The target is a putative molybdopterin converting factor from Heliobacteriaceae. Its site is a face of β-strands with exposed aromatic and aliphatic side chains, with a basic patch to one side and loops around the rim.

Target sequence: MSDHQRDNVAPESITVFVKLFATFRVNRFSTGHMAVPLGATVREVLSALAIPEQEVAICMVNGHSKEIDHILSDGDTLSLFPPVGGG

Starting binder, a helical miniprotein of 69 residues: SIAIIREFRRLVKDLVTELSDLGLFDAAEEKLNRLMEEVLGARFRSVEELRARFAEKAEELIREVKAAQ

The binder's first helix lay along target I58, M60 and F81, while its second crossed target F21 and F81 and reached the basic K19 and R25. Both approached the target loop carrying V84. All structures and binding effects described here come from computed models of the complex, not from measurements. Each design was made from, and compared with, the current lead, initially the starting binder.

The first replacement, D26K in helix 2, was predicted to weaken binding greatly. Binder D26 had formed a salt bridge with target K19, and the variant could not be placed reliably. Putting a positive charge opposite K19 probably turned attraction into repulsion.

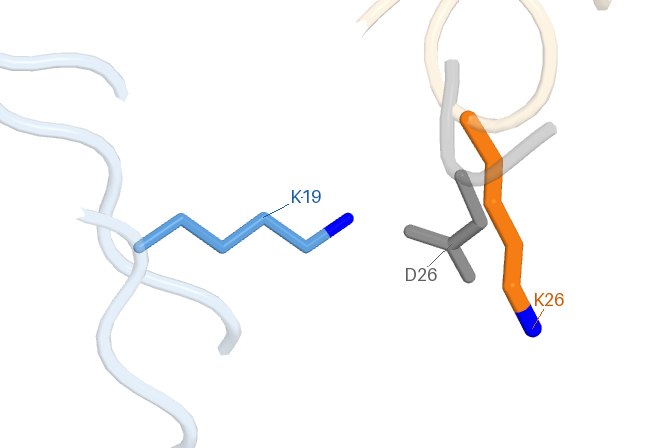
D26K beside target K19, with the old side chain in gray, the new one in orange and the target in blue. Throughout, dashed lines are the polar contacts of just the one model drawn; a bond that most other predictions lack is treated as absent in the text.

N33R, also in helix 2, ranked far lower than the current lead. The asparagine had rested against target F21 and R25 and hydrogen-bonded to the backbone of A22. No dependable complex emerged with arginine, which may be too long to reproduce that close fit.

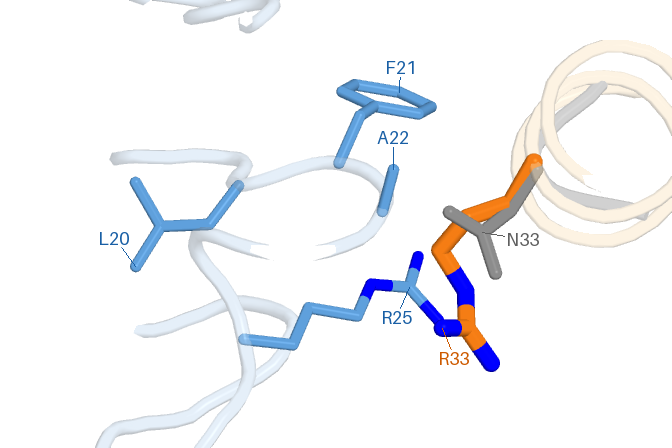
N33R laid onto the earlier design's pose, near target L20, F21, A22 and R25.

N33Y brought a large predicted loss. The binder's position became uncertain, and a likely reason is that a bulky ring cannot stand in for the small amide that bonded to the backbone of target A22.

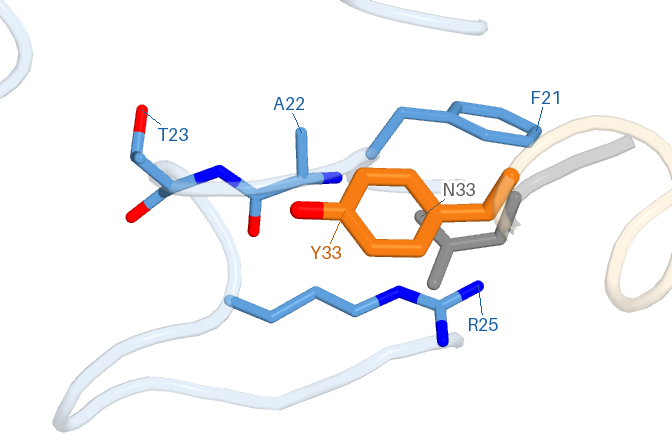
N33Y superimposed on the earlier design's pose, with target F21, A22, T23 and R25.

The design pairing R9Y in helix 1 with F25L in helix 2 scored far below the current lead. Binder R9 had contacted target A57 and I58, hydrogen-bonding to the A57 backbone, while binder F25 had lain against target K19, F21 and S79. The new model was too uncertain to show which replacement mattered.

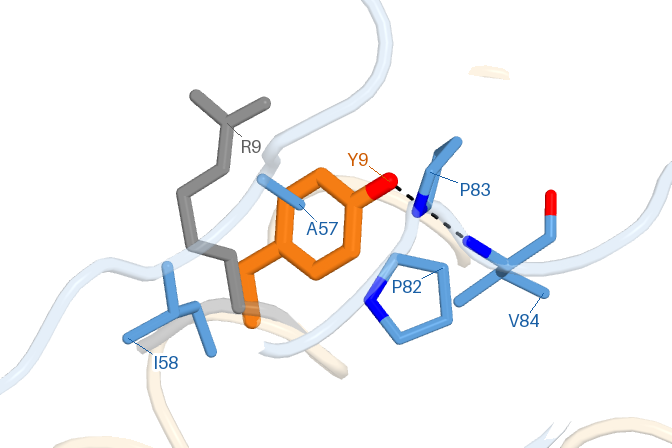
R9Y among target A57, I58, P82, P83 and V84.

F8I with V12A, both in helix 1, was predicted to weaken binding sharply. Binder F8 had covered target V84, and binder V12 had sat against target I58 and F81. Shrinking both plausibly removed too much hydrophobic surface, though no reliable structure was available to confirm it.

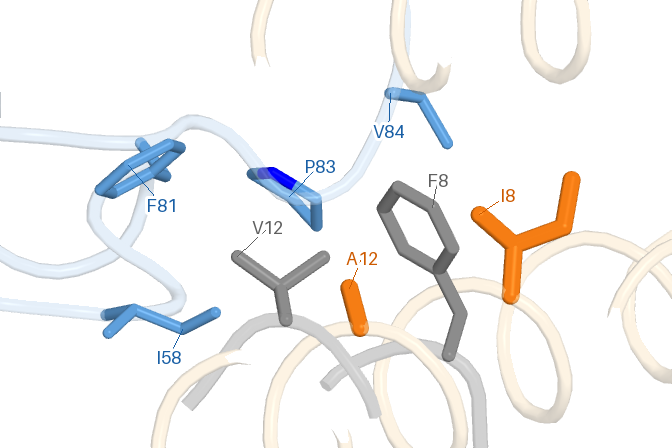
F8I and V12A facing target I58, F81, P83 and V84.

A large predicted loss followed E37D in helix 2. The glutamate had only grazed target A22, and aspartate keeps its charge, yet the variant had no well-defined placement. The contacts do not explain this result.

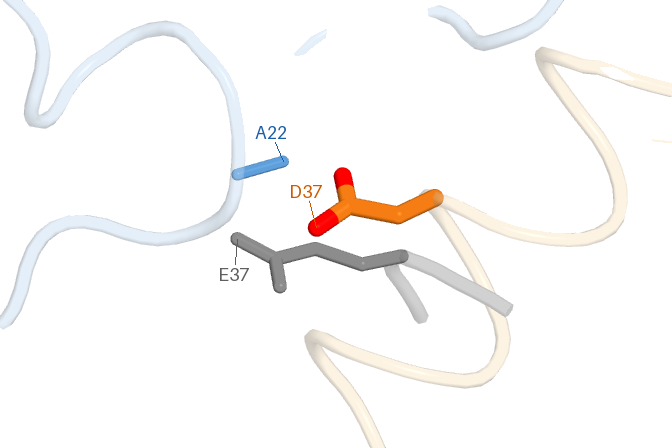
E37D next to target A22.

N33G and L40M together ranked lower than the current lead. Glycine removed the side chain that had met target F21, A22 and R25, and it tends to loosen helices. Methionine replaced a helix 2 leucine that had leaned on target V84. The docking was uncertain, and the two effects could not be separated.

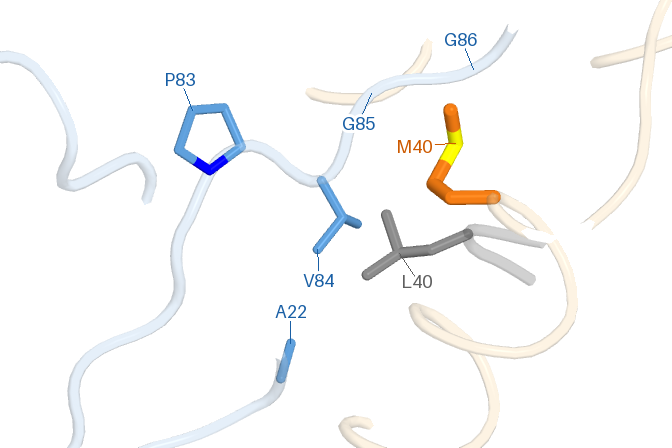
L40M near target A22, P83, V84, G85 and G86.

T17N in helix 1 was predicted to weaken binding. The threonine had made only glancing contact with target M60 and G63. Since the variant gave no trustworthy complex, the cause remained unclear.

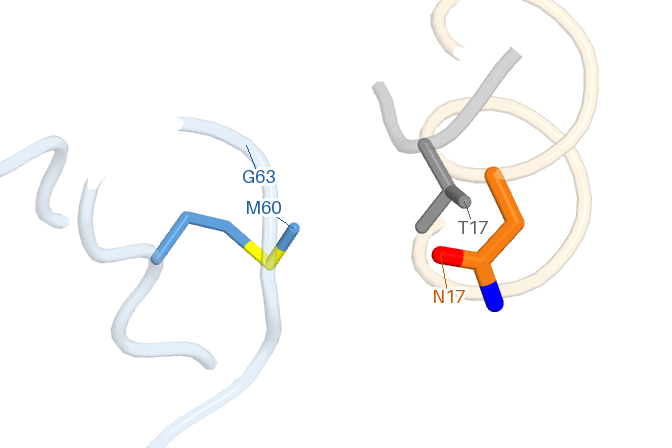
T17N beside target M60 and G63.

S20K, a turn further along helix 1, scored far below the current lead. The serine had just brushed target G63, and the lysine variant could not be positioned with confidence. There may be too little room by this loop for a long, charged side chain.

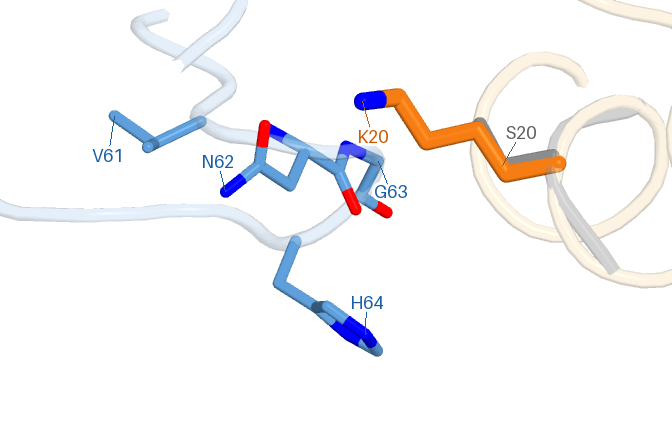
S20K laid onto the earlier design's pose, by target V61, N62, G63 and H64.

With D26W, the binder ranked far lower. Tryptophan cannot form the salt bridge that aspartate had made with target K19, and the binding mode was left unresolved. Alongside D26K, this suggested that losing the acid was costly even without charge reversal.

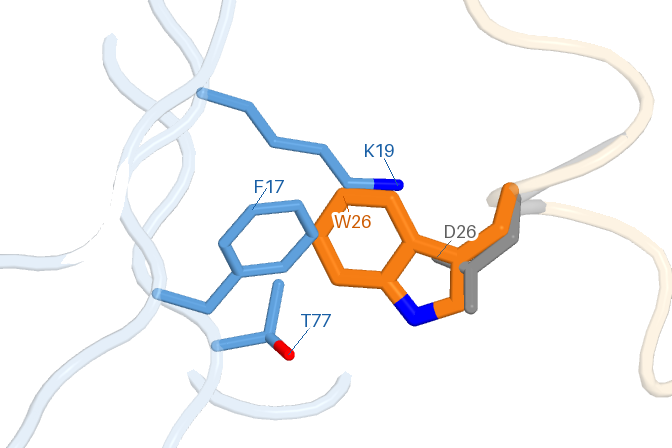
D26W superimposed on the earlier design's pose, with target F17, K19 and T77.

Combining D26Y with L40V gave a predicted loss. The design gave up the acid facing target K19 and shortened the side chain against target V84, and its placement was unreliable. This fitted the other results at binder position 26, although neither replacement was isolated. The starting binder remained the current lead.

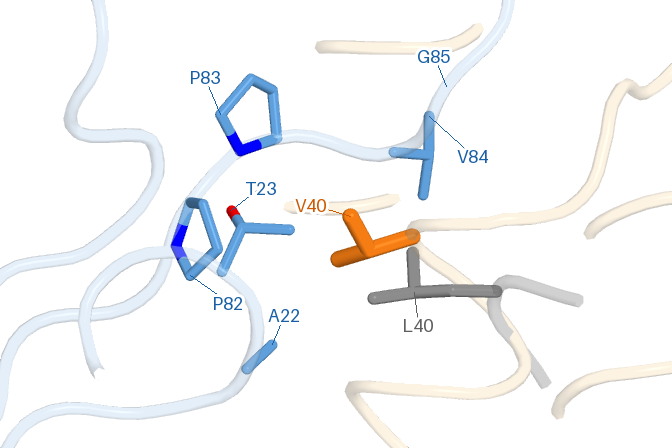
L40V near target A22, T23 and the loop from P82 to G85.

Combining R9Y with E37I gave a large predicted gain, and this design became the current lead. Binder Y9 kept contact with target A57 and I58, traded the hydrogen bond to the A57 backbone for one to the V84 backbone, and lay against V84 itself. Binder I5 also came to rest on target V84. Binder I37 made no lasting contact, where glutamate had skimmed target A22.

The contacts point to the tyrosine, whose ring and hydroxyl suit a hydrophobic loop with exposed backbone. However, R9Y had ranked far lower when paired with F25L and was never tried alone, so the credit belongs to the pair.

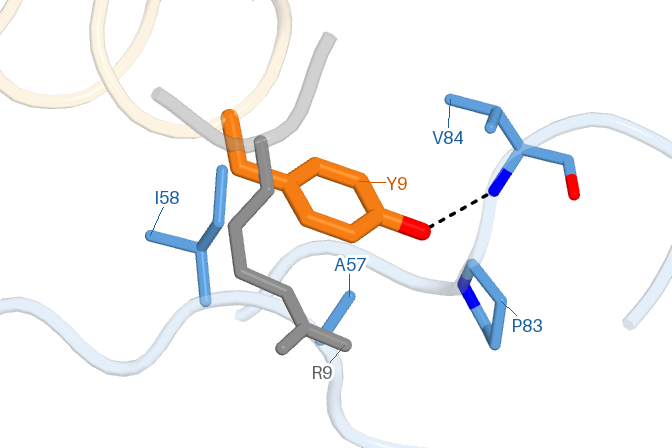
R9Y among target A57, I58, P83 and V84.

V12F scored below the current lead. Like valine, phenylalanine contacted target I58 and F81, and binder M36 newly reached target V84. However, binder V16 lost target F81, and binder L32 lost target F21 and F81. The larger ring seems to have held its neighbors away from the aromatic patch.

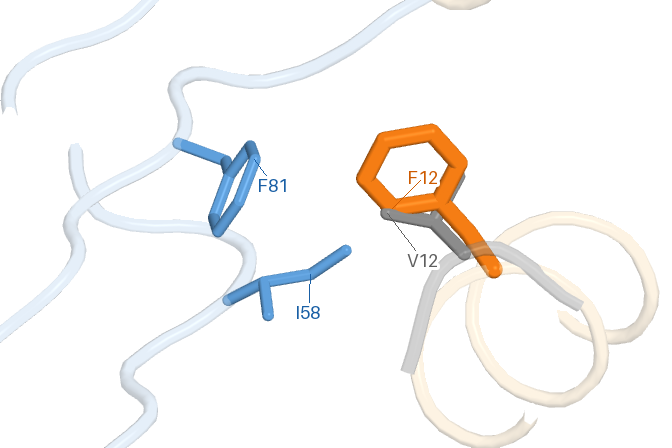
V12F against target I58 and F81.

L40G was predicted to strengthen binding and joined R9Y and E37I in the current lead. Leucine had pressed against target V84, whereas glycine only brushed V84 and G85, so added contact does not explain the gain. Removing bulk may have let the loop sit more comfortably. The earlier methionine and valine at this position came with other replacements and could not test that idea.

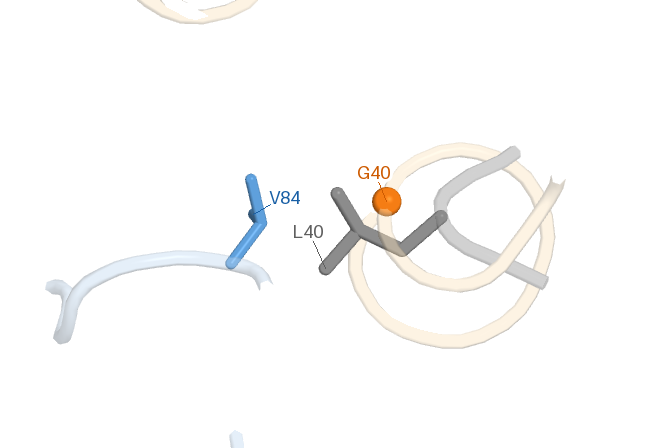
L40G beside target V84.

The helix 2 pair L32F and M36V ranked lower. Binder F32 retained leucine's contacts with target F21 and F81, but V36 scarcely reached target F81 and V84, where methionine had rested on F81. Binder I37 gained target A22, while binder I5 and Y9 lost their packing with target V84, as did binder E29 with target K19. Redistributing bulk may have shifted the helices, with either replacement responsible.

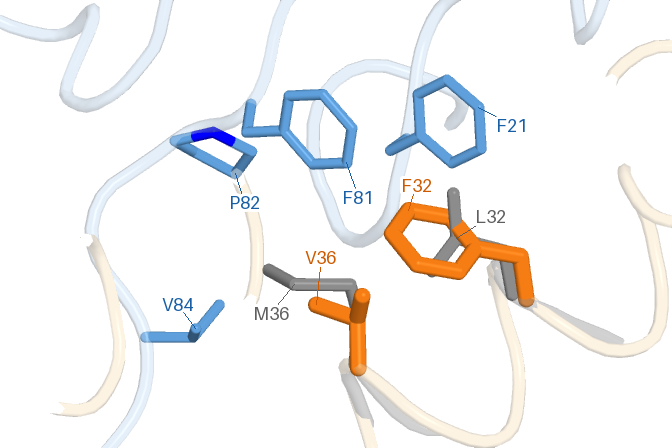
L32F and M36V with target F21, F81, P82 and V84.

T17I produced a large predicted loss. In the current lead, binder T17 hydrogen-bonded to the backbone of target G63, whereas isoleucine merely grazed target M60. Elsewhere, binder K13 exchanged contact with target M60 for a hydrogen bond to S65, and binder M36 gained target F21. Binder I5 left target V84, and binder E29 lost its hydrogen bond to target T31. Taken with T17N, this suggested that the position suits a short side chain bearing a hydroxyl.

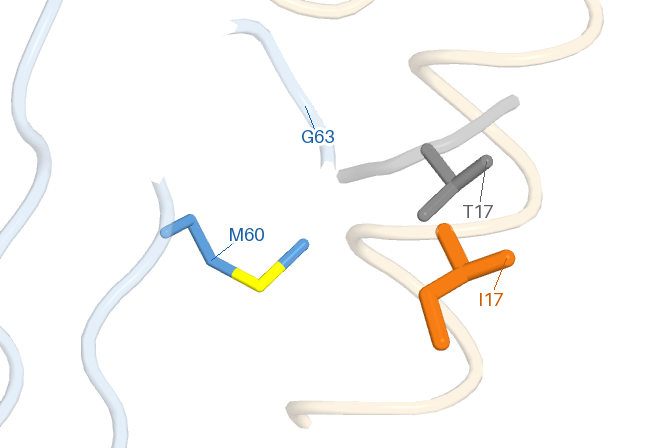
T17I beside target M60 and G63.

F25L with I37Y ranked about level with the current lead and was not carried forward. Binder L25 kept contact with target K19 but lost F21 and S79, while Y37 settled against target A22, which isoleucine had hardly reached. A loss and a gain may have offset each other, or both may have mattered little.

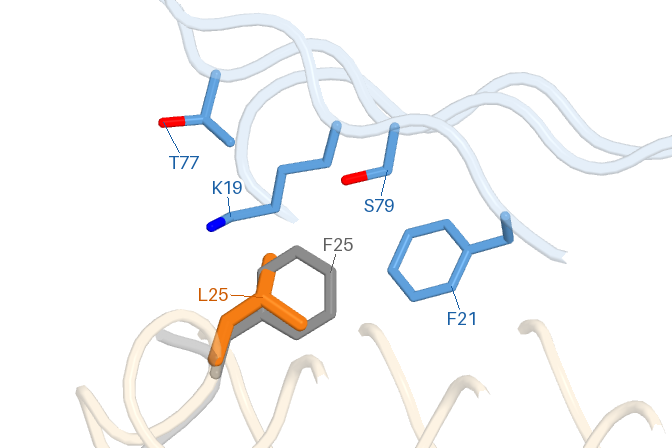
F25L near target K19, F21, T77 and S79.

N33V was predicted to weaken binding greatly. Valine still met target F21 but lost the contact with R25 and the hydrogen bond to the A22 backbone. Binder F25 and M36 gained target F81 and V84, respectively, while binder I5, V12 and K13 lost target V84, F81 and M60. As with the other replacements here, the missing amide was a plausible cause, since it may help fix the binder's position.

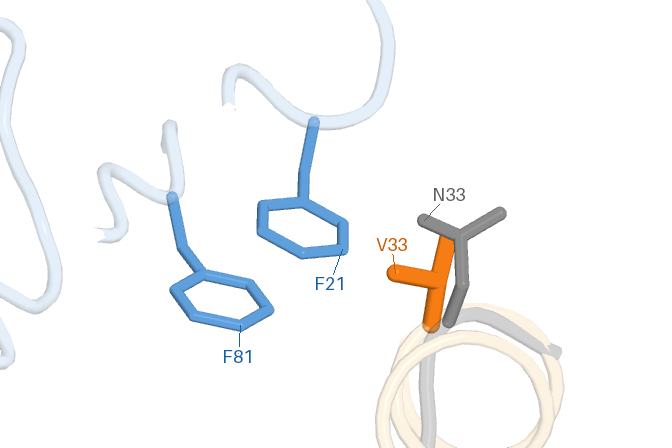
N33V with the old binder laid onto the new pose, showing target F21 and F81.

The best design overall carried R9Y, E37I and L40G. It ranked far higher than the starting binder, and its interface was predicted with confidence.

Final sequence: SIAIIREFYRLVKDLVTELSDLGLFDAAEEKLNRLMIEVGGARFRSVEELRARFAEKAEELIREVKAAQ

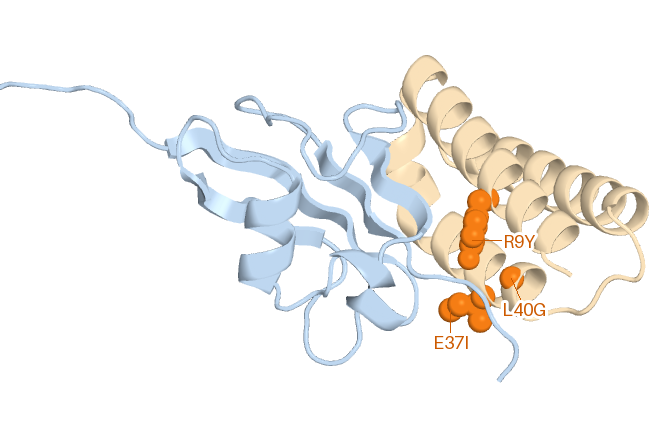
The whole final complex, with the target in pale blue, the binder in pale orange and the side chains that differ from the start as orange spheres.

The predictions favor a binder that covers target F21, I58, M60 and F81 with closely fitted hydrophobic side chains, here V12, V16, F25, L32 and M36. More bulk did not help this center, as phenylalanine ranked lower at binder position 12, and at 32 when paired with M36V. Around target V84, they favor binder I5, F8 and a Y9 that reaches the loop backbone, with glycine at position 40. The predicted gain with Y9 came only alongside I37.

Around the edges, the models favor precise polar partners: acidic binder D26, E29 and E30 against target K19 and R25, binder N33 for the backbone of target A22, and binder T17 for the backbone of target G63. They argue against removing the acid at binder position 26, replacing N33 or T17, shrinking F8 and V12 together, or placing lysine at 20 or aspartate at 37. Light contact with the target was no assurance that a position could be changed freely.